Biochemist: The target is a DUF4334 domain-containing protein from Acinetobacter: MNQKTAYTDQFNQLKDKSYESADELIAFFDTLPEISIENIYGKWKSELLNGPWDVDFPIKIKSFGKWFRSKFDIDPVICYNEHGELFSNKKVMHGSASLWNIDFRGKTSATLVYDHVPLFGHFRQVDENIVMGVMSGKPFEGSPEHLHKDGNCVFYLERIQEFPAKFVES

The starting binder is a nanobody: EVQLVESGGGLVQPGRSLTLSCAASGSTFSANIDGWYRQAPGKQRELVAAIYNRSKKYADSVKGRFTISRDNAKNSIYLQMNSLRPEDTALYYCARGDLLGGQKTYWGQGTQVTVSS

Folding the sequences together gives this model.
């Protein structure tokens, strides 16, 4: 079994389990290789892994995914509106984000840095279409509860070619 | 325009299981927030479970015993209720909409679940 197949197989075994802490998920994250900023460009559907974090926030905003066009041209929170269309929600994180190479847990990898809140999304590569992410950062006024409870929130991105609904300018 | 029809309620003994079903019609939008509420006599309606994509939320009182799921092909939402207790007795409603915000929510007519020896 080659290394690409092994990571994808392990991830698929992990993604449908429920976790009482982030520890097992972060242990797997630590085994994954870094991803370059250039390789994370594109459109991505995002999902939380099933951990102890509260899912109220992503449900309430109808979170869908992310769109990385360039290092400083990011839509980090794409949501569905009431008409089933997709839009860039710039209110929930008070703006946008940028991409940086940041050292986290022993590897330097592409990291999503929100422009106006002290939150980071650290990425590692599972395969060419799947990226695993760990949120870190400091609490801020109005922050979602799930971002600040016992341990880091863990999520993943699945690459998509086209949005599944009309994308509207906000 | 959204219609929700619940089924699967009934009288069951404590410790037994029951599966509730909800058939949805009128909307084919795949990114729905769906859920189950319940209301016991003299009490306020409470959220039991919600589902959006792969994210699931449960009331503390049912965690580990109840499981929400959705079949998008059948446009149906399910609640698997295991290890039922008398305090689970309530009228159970299927719901779709802004469940956590409490606005613009569509409701079914409800299905009764009674847990009694």
């Amino acid at each position: 079994m080659n290394q690409k197949t092994a990571y994808t197989d392990q991830f698929n075994q992990l993604k449908d389990k429920s976790y009482e802490s982030a520890d097992e998920l972060i242990a797997f994250f630590d085994t994954l290789p870094e991803i370059s900023i250039e390789n994370i460009y594109g459109k991505w559907k995002s999902e939380l892994l099933n951990g102890p974090w509260d899912v109220d926030f992503p449900i309430k905003i109808k979170s869908f995914g992310k769109w990385f066009r360039s290092k400083f041209d990011i839509d980090p929170v794409i949501c569905y509106n009431e008409h089933g269309e997709l839009f860039s929600n710039k209110k929930v994180m008070h703006g946008s984000a940028s991409l940086w190479n940041i050292d986290f847990r022993g590897k330097t990898s592409a990291t999503l840095v929100y422009d106006h809140v002290p939150l980071f999304g650290h990425f590692r590569q599972v395969d060419e279409n799947i990226v695993m992410g760990v949120m870190s950062g400091k609490p801020f006024e109005g922050s979602p509860e799930h971002l600040h409870k016992d341990g880091n929130c863990v999520f993943y991105l699945e690459r998509i070619q086209e949005f599944p609904a009309k994308f509207v300018e906000s | 325009e959204v219609q929700l029809v619940e089924s699967g309620g009934g009288l069951v003994q404590p410790g037994r299981s029951l599966t509730l079903s909800c058939a949805a019609s009128g909307s084919t939008f795949s990114a729905n927030i769906d859920g189950w509420y319940r209301q016991a006599p003299g009490k306020q309606r409470e959220l039991v479970a919600a589902i959006y994509n792969r994210s699931k939320k449960y009331a503390d009182s049912v965690k580990g015993r109840f499981t929400i799921s959705r079949d998008n092909a059948k446009n149906s939402i399910y609640l698997q209720m295991n290890s039922l207790r008398p305090e689970d007795t309530a009228l159970y409603y299927c719901a779709r909409g802004d469940l956590l915000g409490g606005q613009k929510t569509y409701w079914g007519q409800g299905t009764q679940v009674t847990v009694s020896s």

How does it sit on the target?

Structural biologist: Every structure and effect on binding here is a model's prediction, not a measurement. Numbering runs sequentially along each chain, without an antibody scheme.

The binder's Ile33 in CDR1 and Tyr52 in CDR2 both rest against the target's Ile59 and Lys62. Also in CDR2, Arg54 forms a salt bridge with target Asp16, and Lys57 with target Asp54 and Asp56. Phe29, Ala31, Ser55 and Leu100 supply the binder's remaining packing. This design is our first baseline, and any mutant that improves on the baseline takes its place.

Biochemist: What does Leu100→Ala do?

Structural biologist: This CDR3 leucine lies against the target's Asp56 and Ile59. Shortening it brings a large predicted loss. The mutant has no reliable placement, so I can only infer that a methyl group offers too little nonpolar surface.

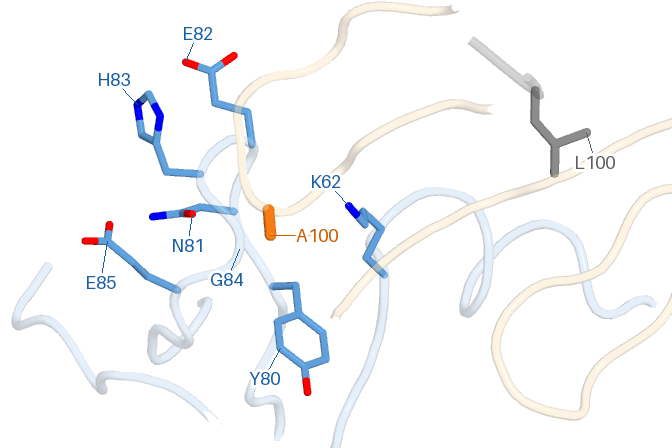
Leu100→Ala overlaid on the baseline pose near target Lys62 and Tyr80, with the old side chain gray, the new one orange and target residues blue. Dashes in these pictures mark polar contacts in a single prediction; only those that persist from model to model count as bonds in the text.

Biochemist: And Ile33→Trp?

Structural biologist: Ile33 nestles against target Ile59 and Lys62. Tryptophan is computed to be strongly unfavorable, and no convincing pose emerges. The indole may be too bulky for a space that suits a compact, branched side chain.

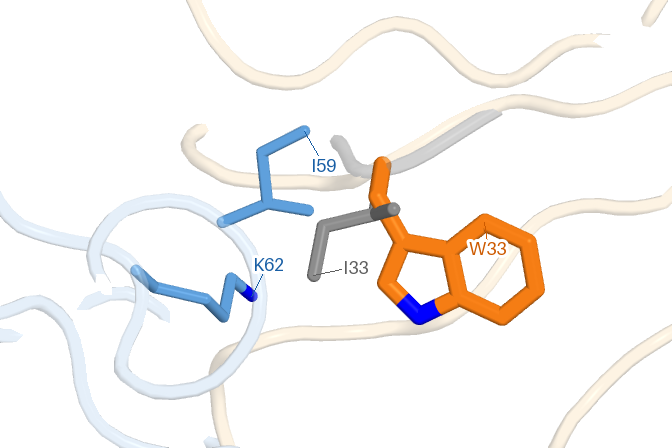
Ile33→Trp overlaid on the baseline pose beside target Ile59 and Lys62.

Biochemist: How does Tyr52→Trp fare?

Structural biologist: Tyr52 contacts target Ile59, Lys62 and Ser63, and hydrogen-bonds to the backbone of the latter two. The replacement is predicted to be very damaging, leaving the binder's position uncertain. Tryptophan is still aromatic, but probably cannot reproduce the fit of tyrosine's smaller ring and hydroxyl.

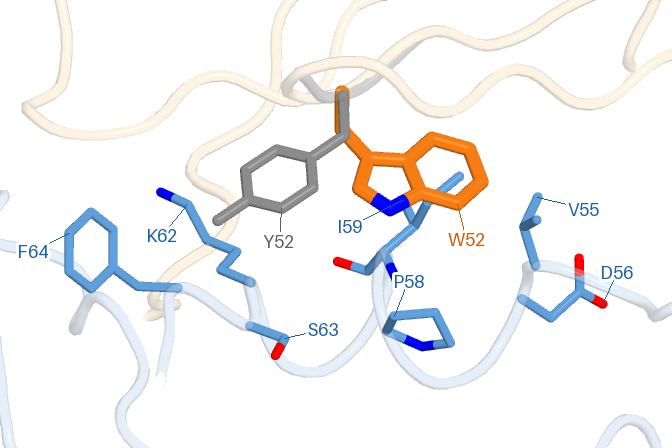
Tyr52→Trp overlaid on the baseline pose near target Ile59, Lys62 and Ser63.

Biochemist: What about Tyr52→Met?

Structural biologist: It replaces the same ring on target Ile59, Lys62 and Ser63. Again there is a large predicted loss, with no dependable pose. Methionine is hydrophobic and flexible, which suggests that nonpolar character alone is insufficient here.

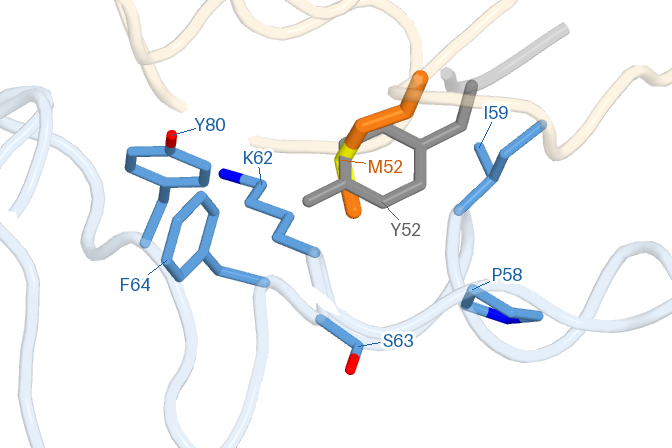
Tyr52→Met among target Pro58, Ile59, Lys62 and Ser63.

Biochemist: What happens with Leu100→Lys?

Structural biologist: The leucine's partners are still target Asp56 and Ile59. Lysine is computed to be unfavorable, though less so than alanine. The pose is too uncertain to assign contacts, but its long aliphatic stem might partly stand in for leucine.

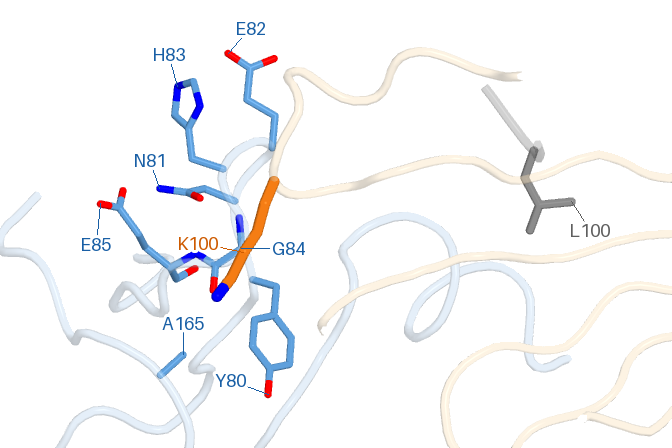
Leu100→Lys overlaid on the baseline pose near target Tyr80, Glu82 and Glu85.

Biochemist: And Ala31→Leu, in CDR1?

Structural biologist: Ala31 sets its methyl group against target Tyr80. Leucine is predicted to be damaging, and the complex has no well-defined arrangement. There may be little room beside that ring.

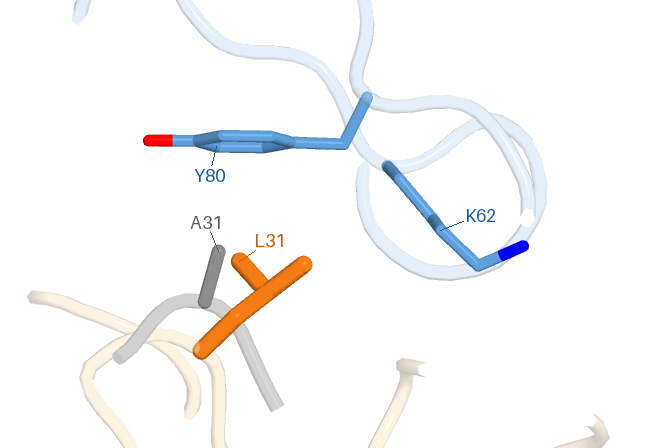
Ala31→Leu beside target Lys62 and Tyr80.

Biochemist: What does Asn53→Leu do?

Structural biologist: Asn53, in CDR2, only grazes target Lys45, Glu47 and Ser63. Leucine gives a predicted gain and enters the baseline. It makes just faint contact with Glu47 and Ser63, so the contacts don't explain the improvement.

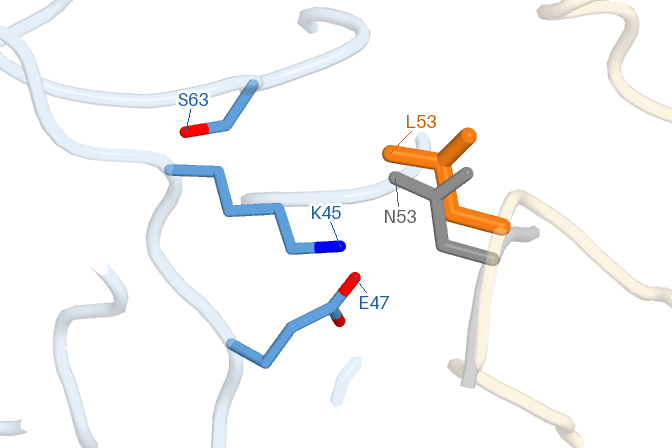
Asn53→Leu near target Lys45, Glu47 and Ser63.

Biochemist: How about Tyr52→Leu + Gln103→Arg?

Structural biologist: Tyr52 has its packing and backbone hydrogen bonds around target Lys62 and Ser63, while Gln103 in CDR3 brushes target Glu82. The pair is computed to be strongly unfavorable, with no trustworthy pose. The earlier Tyr52 mutants make the missing tyrosine a likely cause, but the arginine's share can't be separated.

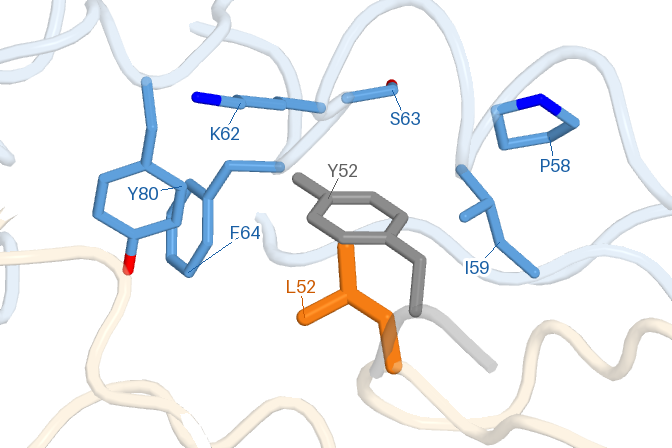
Tyr52→Leu among target Ile59, Lys62, Ser63 and Tyr80.

Biochemist: And Phe29→Ser?

Structural biologist: In the current baseline, this CDR1 ring only skims target Gly84. Serine is predicted to be advantageous and is carried forward. It has no consistent target contact, so no new interaction accounts for the gain. Perhaps the loop settles more easily without a bulky, little-used ring.

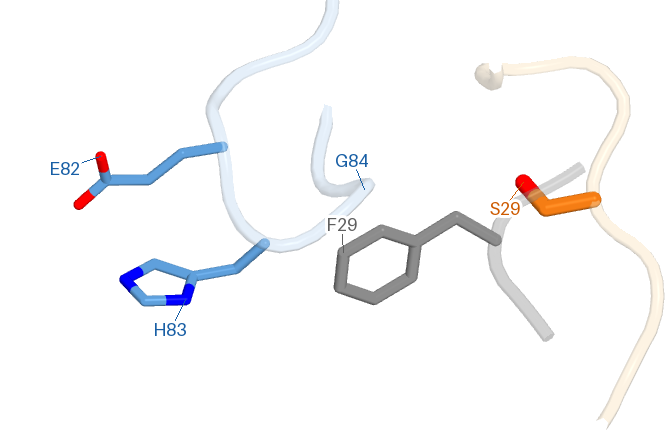
Phe29→Ser near target Glu82, His83 and Gly84.

Biochemist: What comes of Ser30→Lys + Tyr52→Phe?

Structural biologist: Ser30 in CDR1 lightly touches target Tyr80, and Tyr52 now leans on Tyr80 as well as its earlier partners. The result is a predicted loss. Lys30 just reaches target Pro164. Phe52 stays against target Ile59, Lys62 and Tyr80, but loses the Ser63 contact and the backbone hydrogen bonds. That points to the missing hydroxyl, although the lysine may contribute.

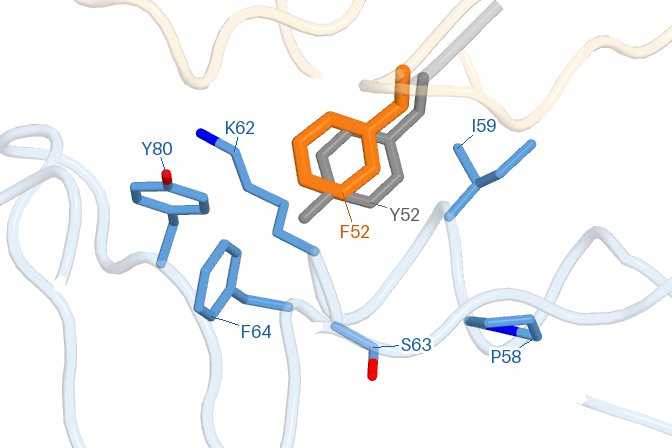
Tyr52→Phe among target Ile59, Lys62, Ser63 and Tyr80.

Biochemist: What about Leu53→Asp + Gly97→Glu?

Structural biologist: Leu53 grazes target Glu47 and Ser63, and Gly97 in CDR3 has no stable partner on the target. Together the replacements are computed to be favorable, and both join the baseline. Asp53 forms a salt bridge with target Lys45, despite lying against the like-charged Glu47, and Glu97 forms one with target Lys62.

The pose also shifts. The binder's Tyr52 picks up target Pro58 but gives up Tyr80 and its hydrogen bond to the Lys62 backbone, while binder Arg54 settles on target Tyr156 and nears the positive Lys15. Pairing acids with lysines plausibly helps, but neither replacement can be credited alone.

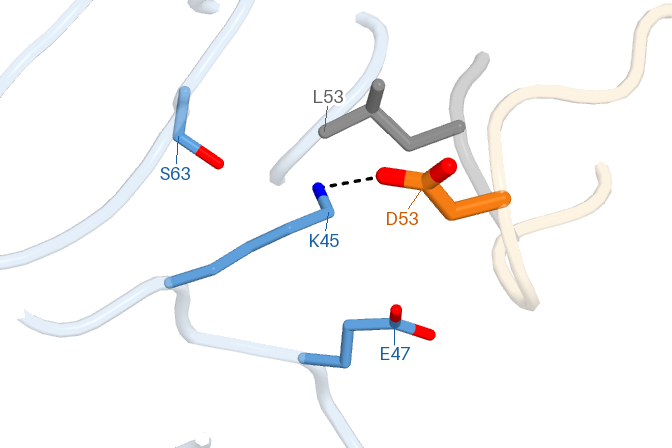
Leu53→Asp near target Lys45, Glu47 and Ser63.

Biochemist: And Arg54→Lys + Gln103→Arg?

Structural biologist: Arg54 bridges to target Asp16 and lies against Lys15, Glu47 and Tyr156. Binder Gln103 now contacts target Lys62, Asn81 and Glu82, hydrogen-bonding to Lys62 and the Asn81 backbone. This mutant is predicted to be damaging. Lys54 keeps the salt bridge but loses Glu47. Arg103 drops the hydrogen bonds and puts a positive charge beside target Lys62, whose bridge to binder Glu97 disappears. Repulsion there is a reasonable suspect, though either replacement could matter.

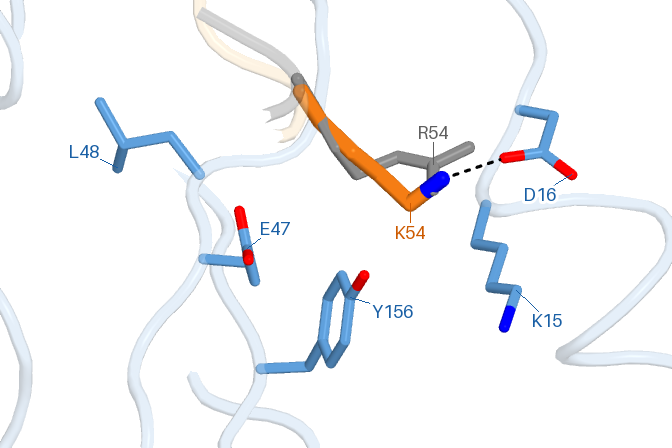
Arg54→Lys near target Lys15, Asp16, Glu47 and Tyr156.

Biochemist: How does Ala31→Ser + Arg54→Gly fare?

Structural biologist: Ala31 rests on target Tyr80, and Arg54 spans the patch around target Asp16. A large predicted loss follows. Ser31 keeps its packing and adds a hydrogen bond to Tyr80, but Gly54 merely brushes target Glu47 and Leu48. Elsewhere, binder Lys57 gains a salt bridge to target Asp56, and binder Gln103 stops packing against target Asn81. Losing the arginine probably outweighs the new bonds, though the two replacements aren't separated.

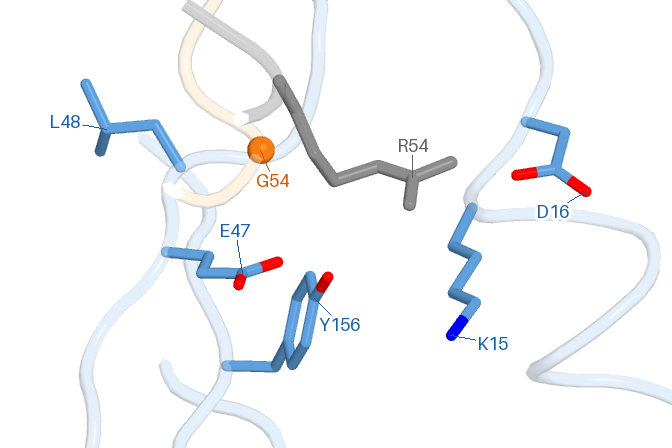
Arg54→Gly near target Asp16, Glu47, Leu48 and Tyr156.

Biochemist: What does Gly102→Met do?

Structural biologist: This CDR3 glycine makes glancing contact with target Glu82, His83 and Gly84. Methionine is computed to be unfavorable. It finds no lasting partner, and neighboring Gln103 loses its hydrogen bond to target Lys62. Glycine may permit a loop shape that positions the glutamine.

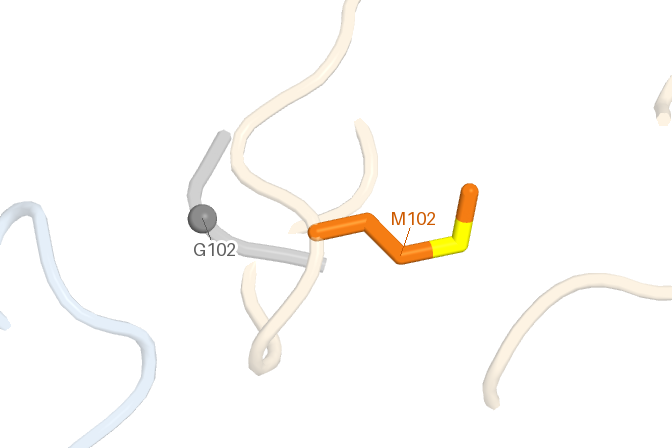
Gly102→Met with the old binder overlaid on the new pose and no target residue near enough to draw.

Biochemist: And Ser55→Gly + Leu100→His?

Structural biologist: Ser55 in CDR2 hydrogen-bonds to the backbone of target Val55 and sits against Pro58 and Ile59. In this baseline, binder Leu100 lies on target Tyr80. The combination is predicted to be severely damaging, without a credible pose. Glycine removes a hydroxyl and histidine makes a hydrophobic contact more polar, so either or both could be responsible.

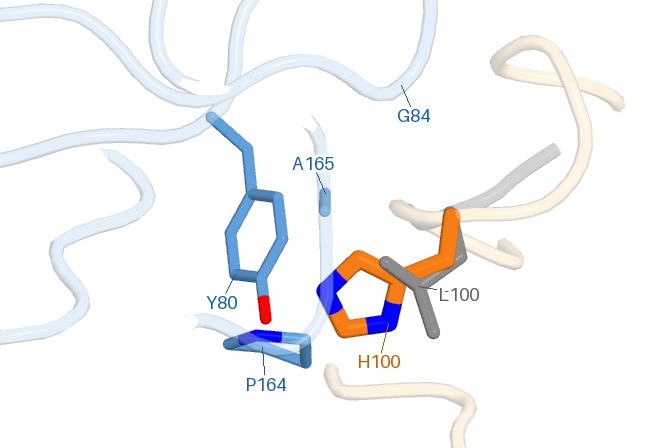
Leu100→His overlaid on the baseline pose near target Tyr80, Gly84 and Pro164.

Biochemist: What happens with Arg54→Glu?

Structural biologist: Arg54 pairs with target Asp16 while touching Lys15, Glu47 and Tyr156. Reversing its charge produces a large predicted loss. Glu54 loses that packing and faces Asp16 with a like charge, so attraction has probably become repulsion.

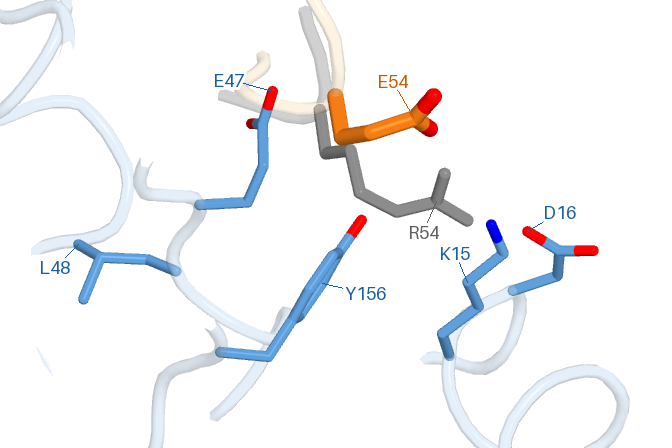
Arg54→Glu near target Lys15, Asp16, Glu47 and Tyr156.

Biochemist: Which design comes out best overall?

Structural biologist: The one carrying Phe29→Ser + Asn53→Asp + Gly97→Glu. It shows a large predicted gain over the start, with moderate confidence in the modelled interface. Its sequence is: EVQLVESGGGLVQPGRSLTLSCAASGSTSSANIDGWYRQAPGKQRELVAAIYDRSKKYADSVKGRFTISRDNAKNSIYLQMNSLRPEDTALYYCAREDLLGGQKTYWGQGTQVTVSS

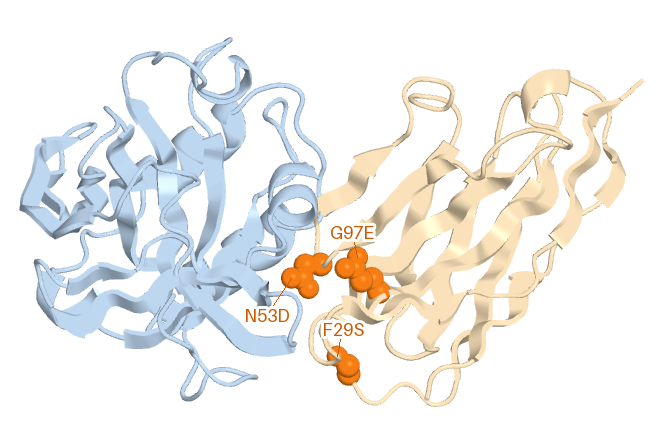
The whole final complex, with the target pale blue, the binder pale orange and side chains that differ from the start as orange spheres.

Biochemist: So what does this target want from a binder?

Structural biologist: The predictions favor close packing around target Pro58, Ile59 and Lys62. The binder supplies it through a compact hydrophobic Ile33, with Tyr52 and Ser55 also hydrogen-bonding to the target backbone. Against target Tyr80, they favor a small residue at binder position 31 and leucine at 100, with binder Leu99 packing alongside.

Around that core, they favor complementary charges: binder Arg54 for target Asp16, and binder Asp53 and Glu97, supported only as a pair, for target Lys45 and Lys62. In the binder's loops, neutral Gln103 and flexible Gly102 appear worth keeping, and serine is preferred to phenylalanine at 29.

They argue against replacing the binder's Tyr52, adding bulk at 31, 33 or 102, shrinking or charging Leu100, or putting an acid at 54. Less directly, from paired replacements, they also discourage glycine at 54 and a positive charge beside target Lys62.